# Shaping a minibinder for a DUF1844 protein

The target is a bacterial DUF1844 domain-containing protein.

Target sequence: MSLVRNLAATAAANLGEMPNPFTGQVEVDLDGARQVIDLLQALQMKTQGNLTADEARLLESLLYDLKIAVVNRQKPKTSKKS

Starting minibinder: SPEDRALIAAFRAALADYIAAKGIFTELIGDPAEVRELMEKFEKVLRSAINRVGRKSPKLKAEFSRLYDEAVAYVYNN

Backbone model:
């Protein structure tokens, strides 16, 4: 599962949550983040039933968090919630 | 430069994950066509990283591209 964690870190870097390890800079690349999510999503589908319960939960949790973060970065407006 | 070497090392680590991924995906999935689909998606992620670094450093883009081509060739032949 280190592969999945490393891919999730790549997506997080593409969302501007940490410096990009290949450029050394904090930057946002939504298309890059979507590509990583697409890979992880395809992996989840193709490995259905072949992962341990802990592995499946980790992958599901990482995908959920990444998809939420992408949506939040896409929003064209900010609304104050109170 | 030491900064460039650190970035190259990070990309080498990503390529090591890519090489290892074929075995991991094969064990979990089995079907070569499905594994190939995943490997192609991983390749797209790696090419995106190459293009991104290339906007800032043609020198690093050339080195990343060389390393990427070697890794892809290795996976294709094994």
């Amino acid at each position: 599962m280190s592969l999945v964690r490393n891919l999730a870190a790549t997506a997080a870097a593409n969302l501007g949550e940490m410096p990009n390890p290949f450029t050394g800079q904090v930057e946002v690349d939504l298309d890059g983040a979507r590509q990583v999510i697409d890979l992880l999503q395809a992996l989840q589908m193709k490995t259905q039933g072949n992962l341990t319960a802990d592995e499946a939960r980790l992958l599901e949790s990482l995908l959920y968090d990444l998809k939420i973060a992408v949506v939040n970065r896409q929003k064209p407006k900010t609304s104050k919630k109170s | 430069s030491p900064e460039d070497r650190a970035l190259i090392a990070a990309f080498r680590a990503a390529l090591a994950d890519y090489i290892a991924a074929k075995g991991i995906f094969t064990e979990l999935i089995g079907d070569p066509a499905e594994v190939r689909e995943l490997m192609e998606k991983f390749e797209k992620v790696l090419r995106s990283a190459i293009n991104r670094v290339g906007r800032k450093s043609p020198k690093l883009k050339a080195e990343f591209s060389r390393l990427y081509d070697e890794a892809v060739a290795y996976v294709y032949n094994n």

Every structure and every change in binding described here is a computed prediction, with nothing measured at the bench.

## Facing the target's helices

Round 1. If the K41L and F42Q variant were made, would it lose grip on the target?

Prediction: Yes, its grip would loosen relative to the reference, the best design so far, which remains the starting sequence. On binder helix 2, K41 forms a salt bridge with target D38 and lies against L39 and A42, while binder F42 reaches target L3, L7 and L39. Each replacement keeps only L39. The lost charge pair, the lost hydrophobic cover or both could be responsible.

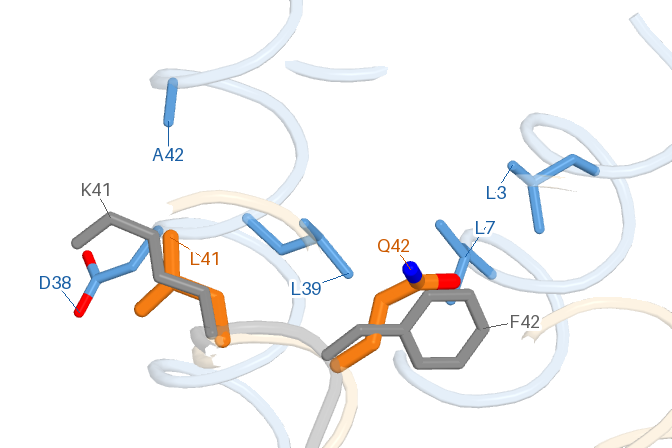
K41L and F42Q beside target L3, L7, D38, L39 and A42, with old side chains in gray, new ones in orange and target residues in blue. In every panel, a dashed line is a polar contact in that particular model; the text follows the consensus of the predictions, so the two can differ.

Round 2. What is the expected affinity change for the A21N variant?

Prediction: A decrease, so alanine stays. On binder helix 1, A21 only grazes target L3. Asparagine makes fuller contact, but binder D17 loses target L3, binder F42 loses target L7, and binder A10 loses target P21. A larger, polar group beside a leucine may unsettle the surrounding fit.

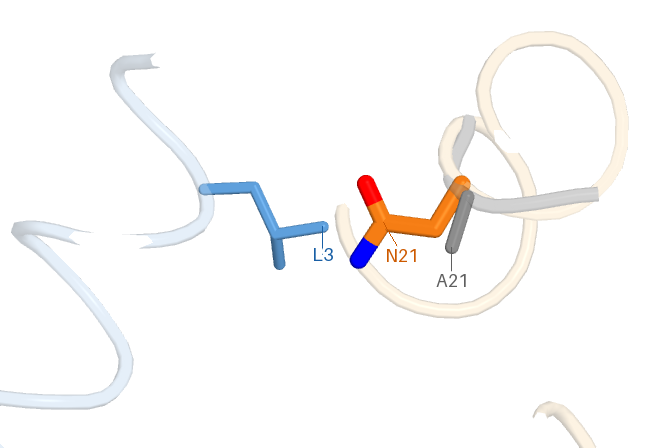
A21N next to target L3.

## The target's loop and the helices beside it

Round 3. Will K56R let the binder engage the target more strongly?

Prediction: No, about as strongly, and the reference stands. K56, on binder helix 2, hydrogen-bonds to Q25 and forms a salt bridge with E27 in the target's loop. Arginine gives up those bonds and rests against target T23 and Q25, apparently an even trade.

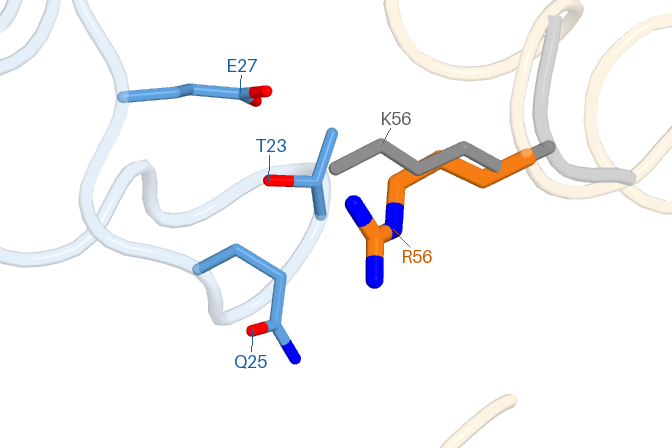
K56R with target T23, Q25 and E27.

Round 4. How would F25W with S48T change the interaction with the target?

Prediction: It likely wouldn't change it, and neither substitution is kept. On binder helix 1, tryptophan retains the contacts of F25 with target L3 and L43 and adds L39. On helix 2, threonine preserves serine's hydrogen bond to target Q35 and fits against it more closely. Elsewhere, binder K56 loses its packing against target Q25. Added contact need not mean better predicted binding.

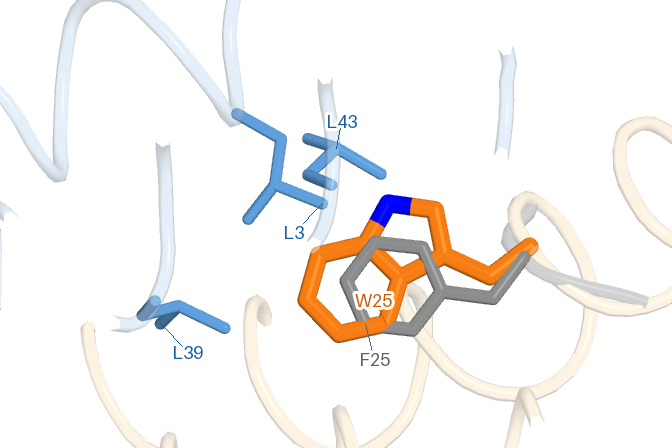
F25W among target L3, L39 and L43.

## Along the target helix from D31 to T47

Round 5. If the A14V and L38V variant were made, would it lose grip on the target?

Prediction: Yes, its grip would loosen, so both are dropped. Binder L38, on helix 2, nestles among target L39, A42, L43 and K46, whereas the shorter valine reaches only K46. On helix 1, V14 scarcely meets target F22, which alanine contacts. The salt bridge from binder E34 to target K46 also goes. An underfilled hydrophobic patch is a plausible cause, though position 14 may contribute.

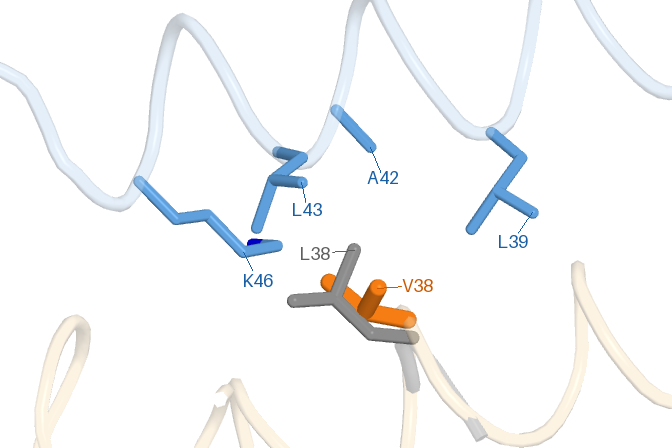
L38V facing target L39, A42, L43 and K46.

Round 6. What affinity change is expected from I29A together with L38A?

Prediction: A large decrease, and the pair is discarded. In the reference, I29 on binder helix 1 leans on target K46 and T47, next to the patch that binder L38 covers. The variant cannot be placed on the target reliably, so its contacts are unknown. Trimming both side chains probably removes too much nonpolar surface, but their shares cannot be separated.

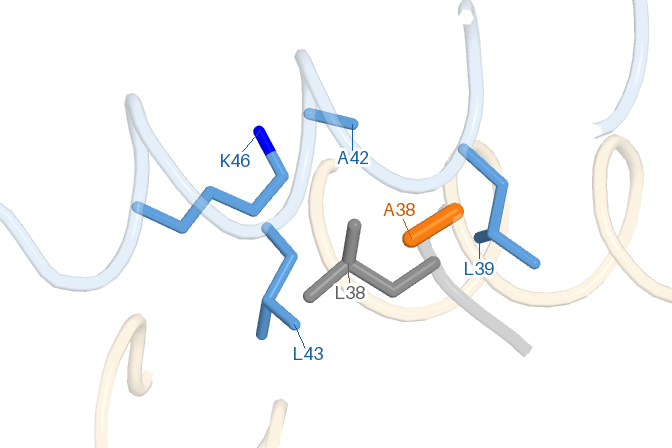
L38A shown with target L39, A42, L43 and K46.

Round 7. Will E34D and V45N let the binder engage the target more strongly?

Prediction: No, about as strongly, leaving the reference as it is. Both sit on binder helix 2. Aspartate, though shorter than glutamate, maintains the salt bridge to target K46. Binder V45 touches target Q35 and V36; asparagine lets go of V36 but hydrogen-bonds to Q35 and the backbone of G32. Those bonds may offset the lost nonpolar contact.

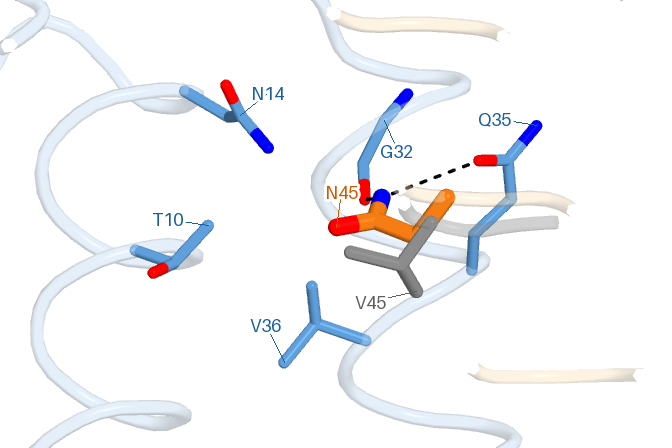
V45N near target G32, Q35 and V36.

Round 8. How would L7Q with S48H change the interaction with the target?

Prediction: It would strengthen it, and this variant becomes the reference. On binder helix 1, glutamine keeps leucine's contacts with target F22 and T23 and adds a hydrogen bond to the F22 backbone. On helix 2, S48 only bonds to target Q35, whereas histidine lies across D29, D31, G32 and Q35, hydrogen-bonding to D29 and the G32 backbone. Binder V53 slips away from target T23. Both new side chains seem suited to the polar groups around the loop, but neither can be credited alone.

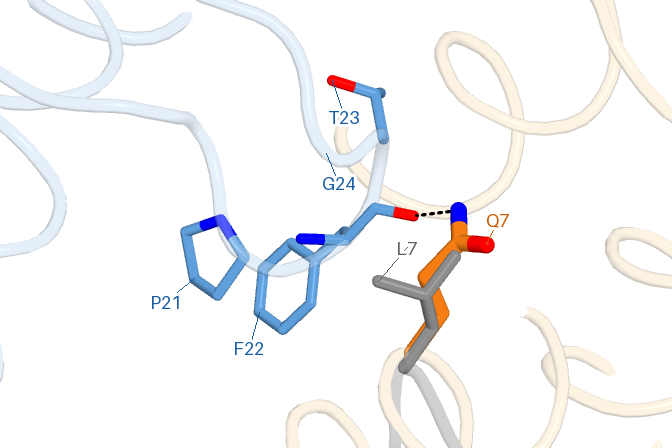
L7Q beside target P21, F22, T23 and G24.

Round 9. If L38Y and V53L were added, would the binder lose grip on the target?

Prediction: Yes, its grip would loosen greatly, and neither is retained. Tyrosine hydrogen-bonds to the backbone of target A42 and still meets L43 and K46, but loses L39. Nearby, binder L28 and I29 part from target L51 and T47 respectively, and binder E37 loses its salt bridge to target K46. Position 53 only brushes target F22 and T23 before and after. Suspicion therefore falls on the bulky ring, although it is not tested alone.

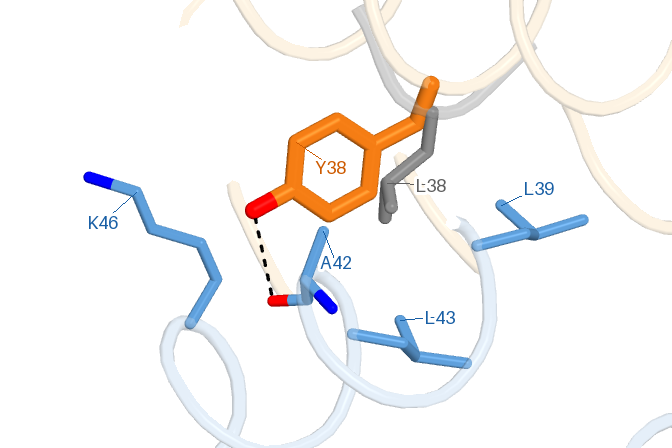
L38Y with target L39, A42, L43 and K46.

## Around the target's F22 loop

Round 10. What is the expected affinity change for the K56Y variant?

Prediction: An increase, so Y56 joins Q7 and H48 in the reference. Going into this round, binder K56 offers only a salt bridge to target E27. Tyrosine spreads over target T23, Q25 and E27 and hydrogen-bonds to E27. Binder V53 regains target T23, while binder Q7 loses its packing there. Since arginine made little difference earlier, this site seems to value a broad ring with a polar tip above positive charge.

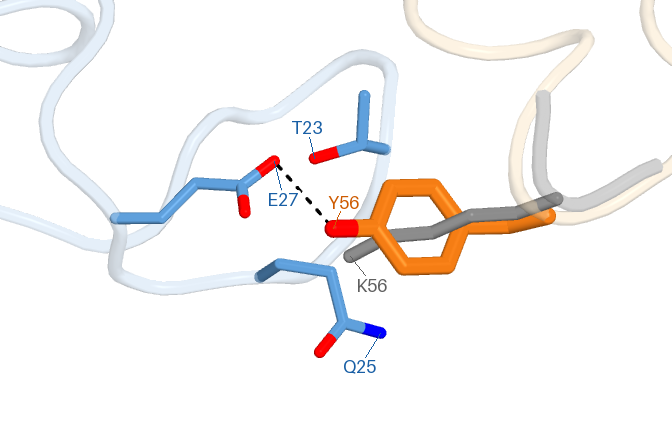
K56Y alongside target T23, Q25 and E27.

Round 11. Will F64Y let the binder engage the target more strongly?

Prediction: No, about as strongly, so phenylalanine remains. From binder helix 3, either ring touches target F22, and tyrosine adds a hydrogen bond to that residue's backbone. The bond may merely repay the cost of taking the hydroxyl out of water.

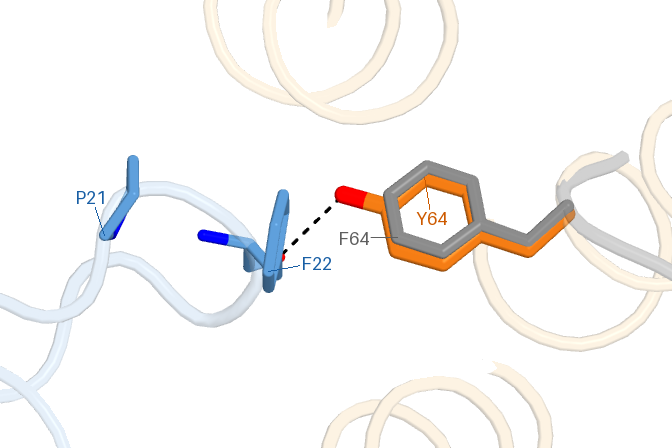
F64Y near target P21 and F22.

Round 12. How would A49Q change the interaction with the target?

Prediction: It would weaken it, and the reference keeps alanine. A49, on binder helix 2, sits against target F22. Glutamine holds that contact and hydrogen-bonds to target N20. Binder R52 gains contacts with target N14 and E27, while binder Y56 loses its packing against E27. The contacts do not clearly explain the decline; perhaps a long polar side chain is costly to accommodate here.

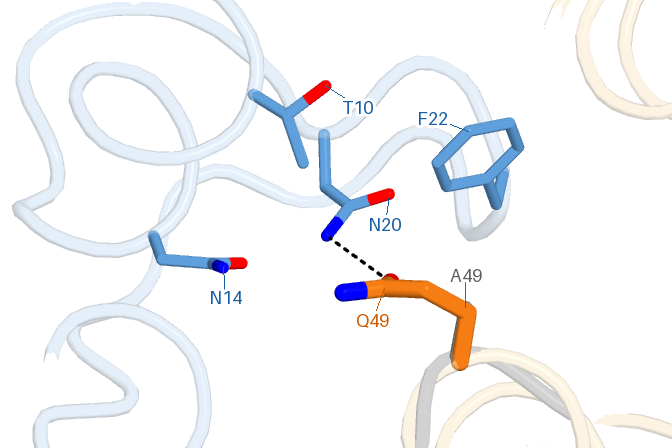
A49Q among target T10, N14, N20 and F22.

Round 13. If the Q7L and F11V variant were made, would it lose grip on the target?

Prediction: Yes, its grip would loosen, so Q7 and F11 stay on binder helix 1. In the current reference, Q7 hydrogen-bonds to the backbone of target F22 and T23. Leucine touches both but cannot make those bonds. Valine still meets target F22, with a smaller surface to offer than phenylalanine, and binder A10 loses that contact. Either substitution could account for the result.

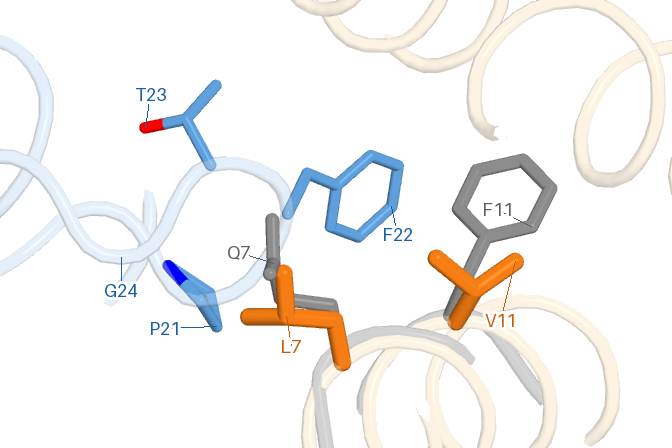
Q7L and F11V by target P21, F22, T23 and G24.

Round 14. What affinity change is expected from A10P together with R52K?

Prediction: A decrease, and both are set aside. R52, on binder helix 2, forms salt bridges with target E27 and D29, while lysine holds only D29. Proline retains alanine's contacts with target P21 and F22, but its binder neighbours Q7 and A14 lose contacts with the loop. Lysine's narrower charged tip and proline's tendency to distort a helix are both plausible causes.

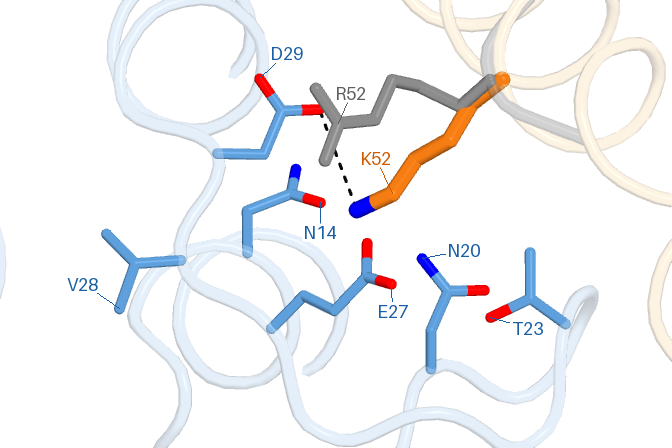
R52K with nearby target residues, including E27 and D29.

## The target helix at V36 and T47

Round 15. Will V45I and F64Y let the binder engage the target more strongly?

Prediction: No, about as strongly, and the reference is unchanged. Isoleucine keeps valine's contacts with target Q35 and V36 and extends to L39, while tyrosine again bonds to the target F22 backbone. Binder H48 and Y56 lose packing against target D31 and E27 respectively, so gains and losses may cancel.

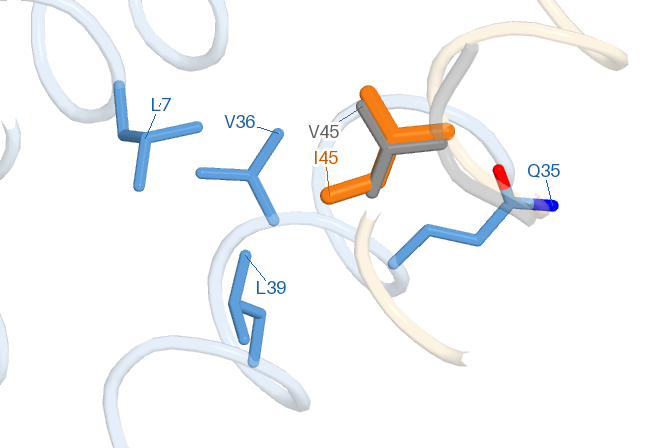
V45I among target L7, Q35, V36 and L39.

Round 16. How would I29V change the interaction with the target?

Prediction: It likely wouldn't change it, and isoleucine stays. Valine, smaller by a carbon, keeps target K46 but no longer reaches T47, while binder I24 picks up target L3. The contact between position 29 and T47 appears dispensable.

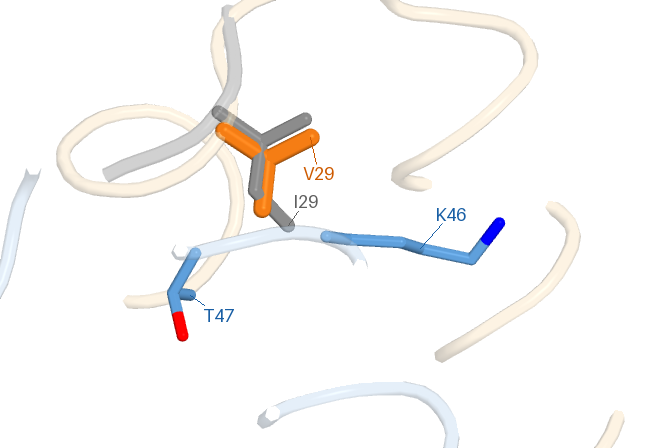
I29V beside target K46 and T47.

Round 17. If I29V and F64Y were combined, would the binder lose grip on the target?

Prediction: No, its grip stays about the same, and neither is adopted. Valine again gives up target T47 while holding K46, and tyrosine adds its bond to the target F22 backbone. Together they behave much as each does alone.

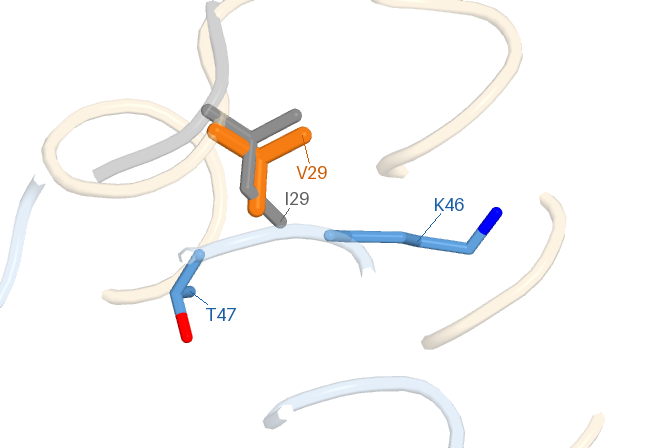
I29V, from the paired variant, with target K46 and T47.

## The whole interface

The best design is the reference from round 10, carrying L7Q, S48H and K56Y. It is predicted to bind far better than the start, with a confidently modelled interface.

Final sequence: SPEDRAQIAAFRAALADYIAAKGIFTELIGDPAEVRELMEKFEKVLRHAINRVGRYSPKLKAEFSRLYDEAVAYVYNN

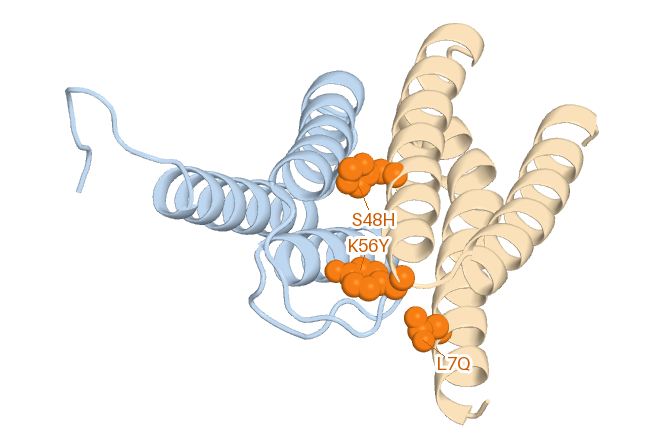
The final complex, with the target in pale blue, the binder in pale orange and the side chains changed by L7Q, S48H and K56Y as orange spheres.

What does this target want from a binder? Along its helices, the predictions favor fitted hydrophobic side chains: binder L38 against target A42, L43 and K46, and binder F25 and F42 around target L3. Complementary charges flank them, with binder K41 facing target D38 and binder E37 facing target K46.

At the loop, the predictions favor surrounding target F22 with the binder's small A10, A14 and A49 and aromatic F11 and F64. Around these belong side chains that combine close contact with polar bonds: Q7 and H48, supported as a pair, Y56, supported on its own, and R52, spanning target E27 and D29.

Binder positions 25, 29, 34, 45 and 64 accept modest changes without predicted gain. The predictions argue against the larger amides tried at 21 and 49. With less certainty, since these came in pairs, they also argue against shrinking or enlarging L38, removing the rings at 11 or 42, replacing K41 or R52, and putting proline at 10.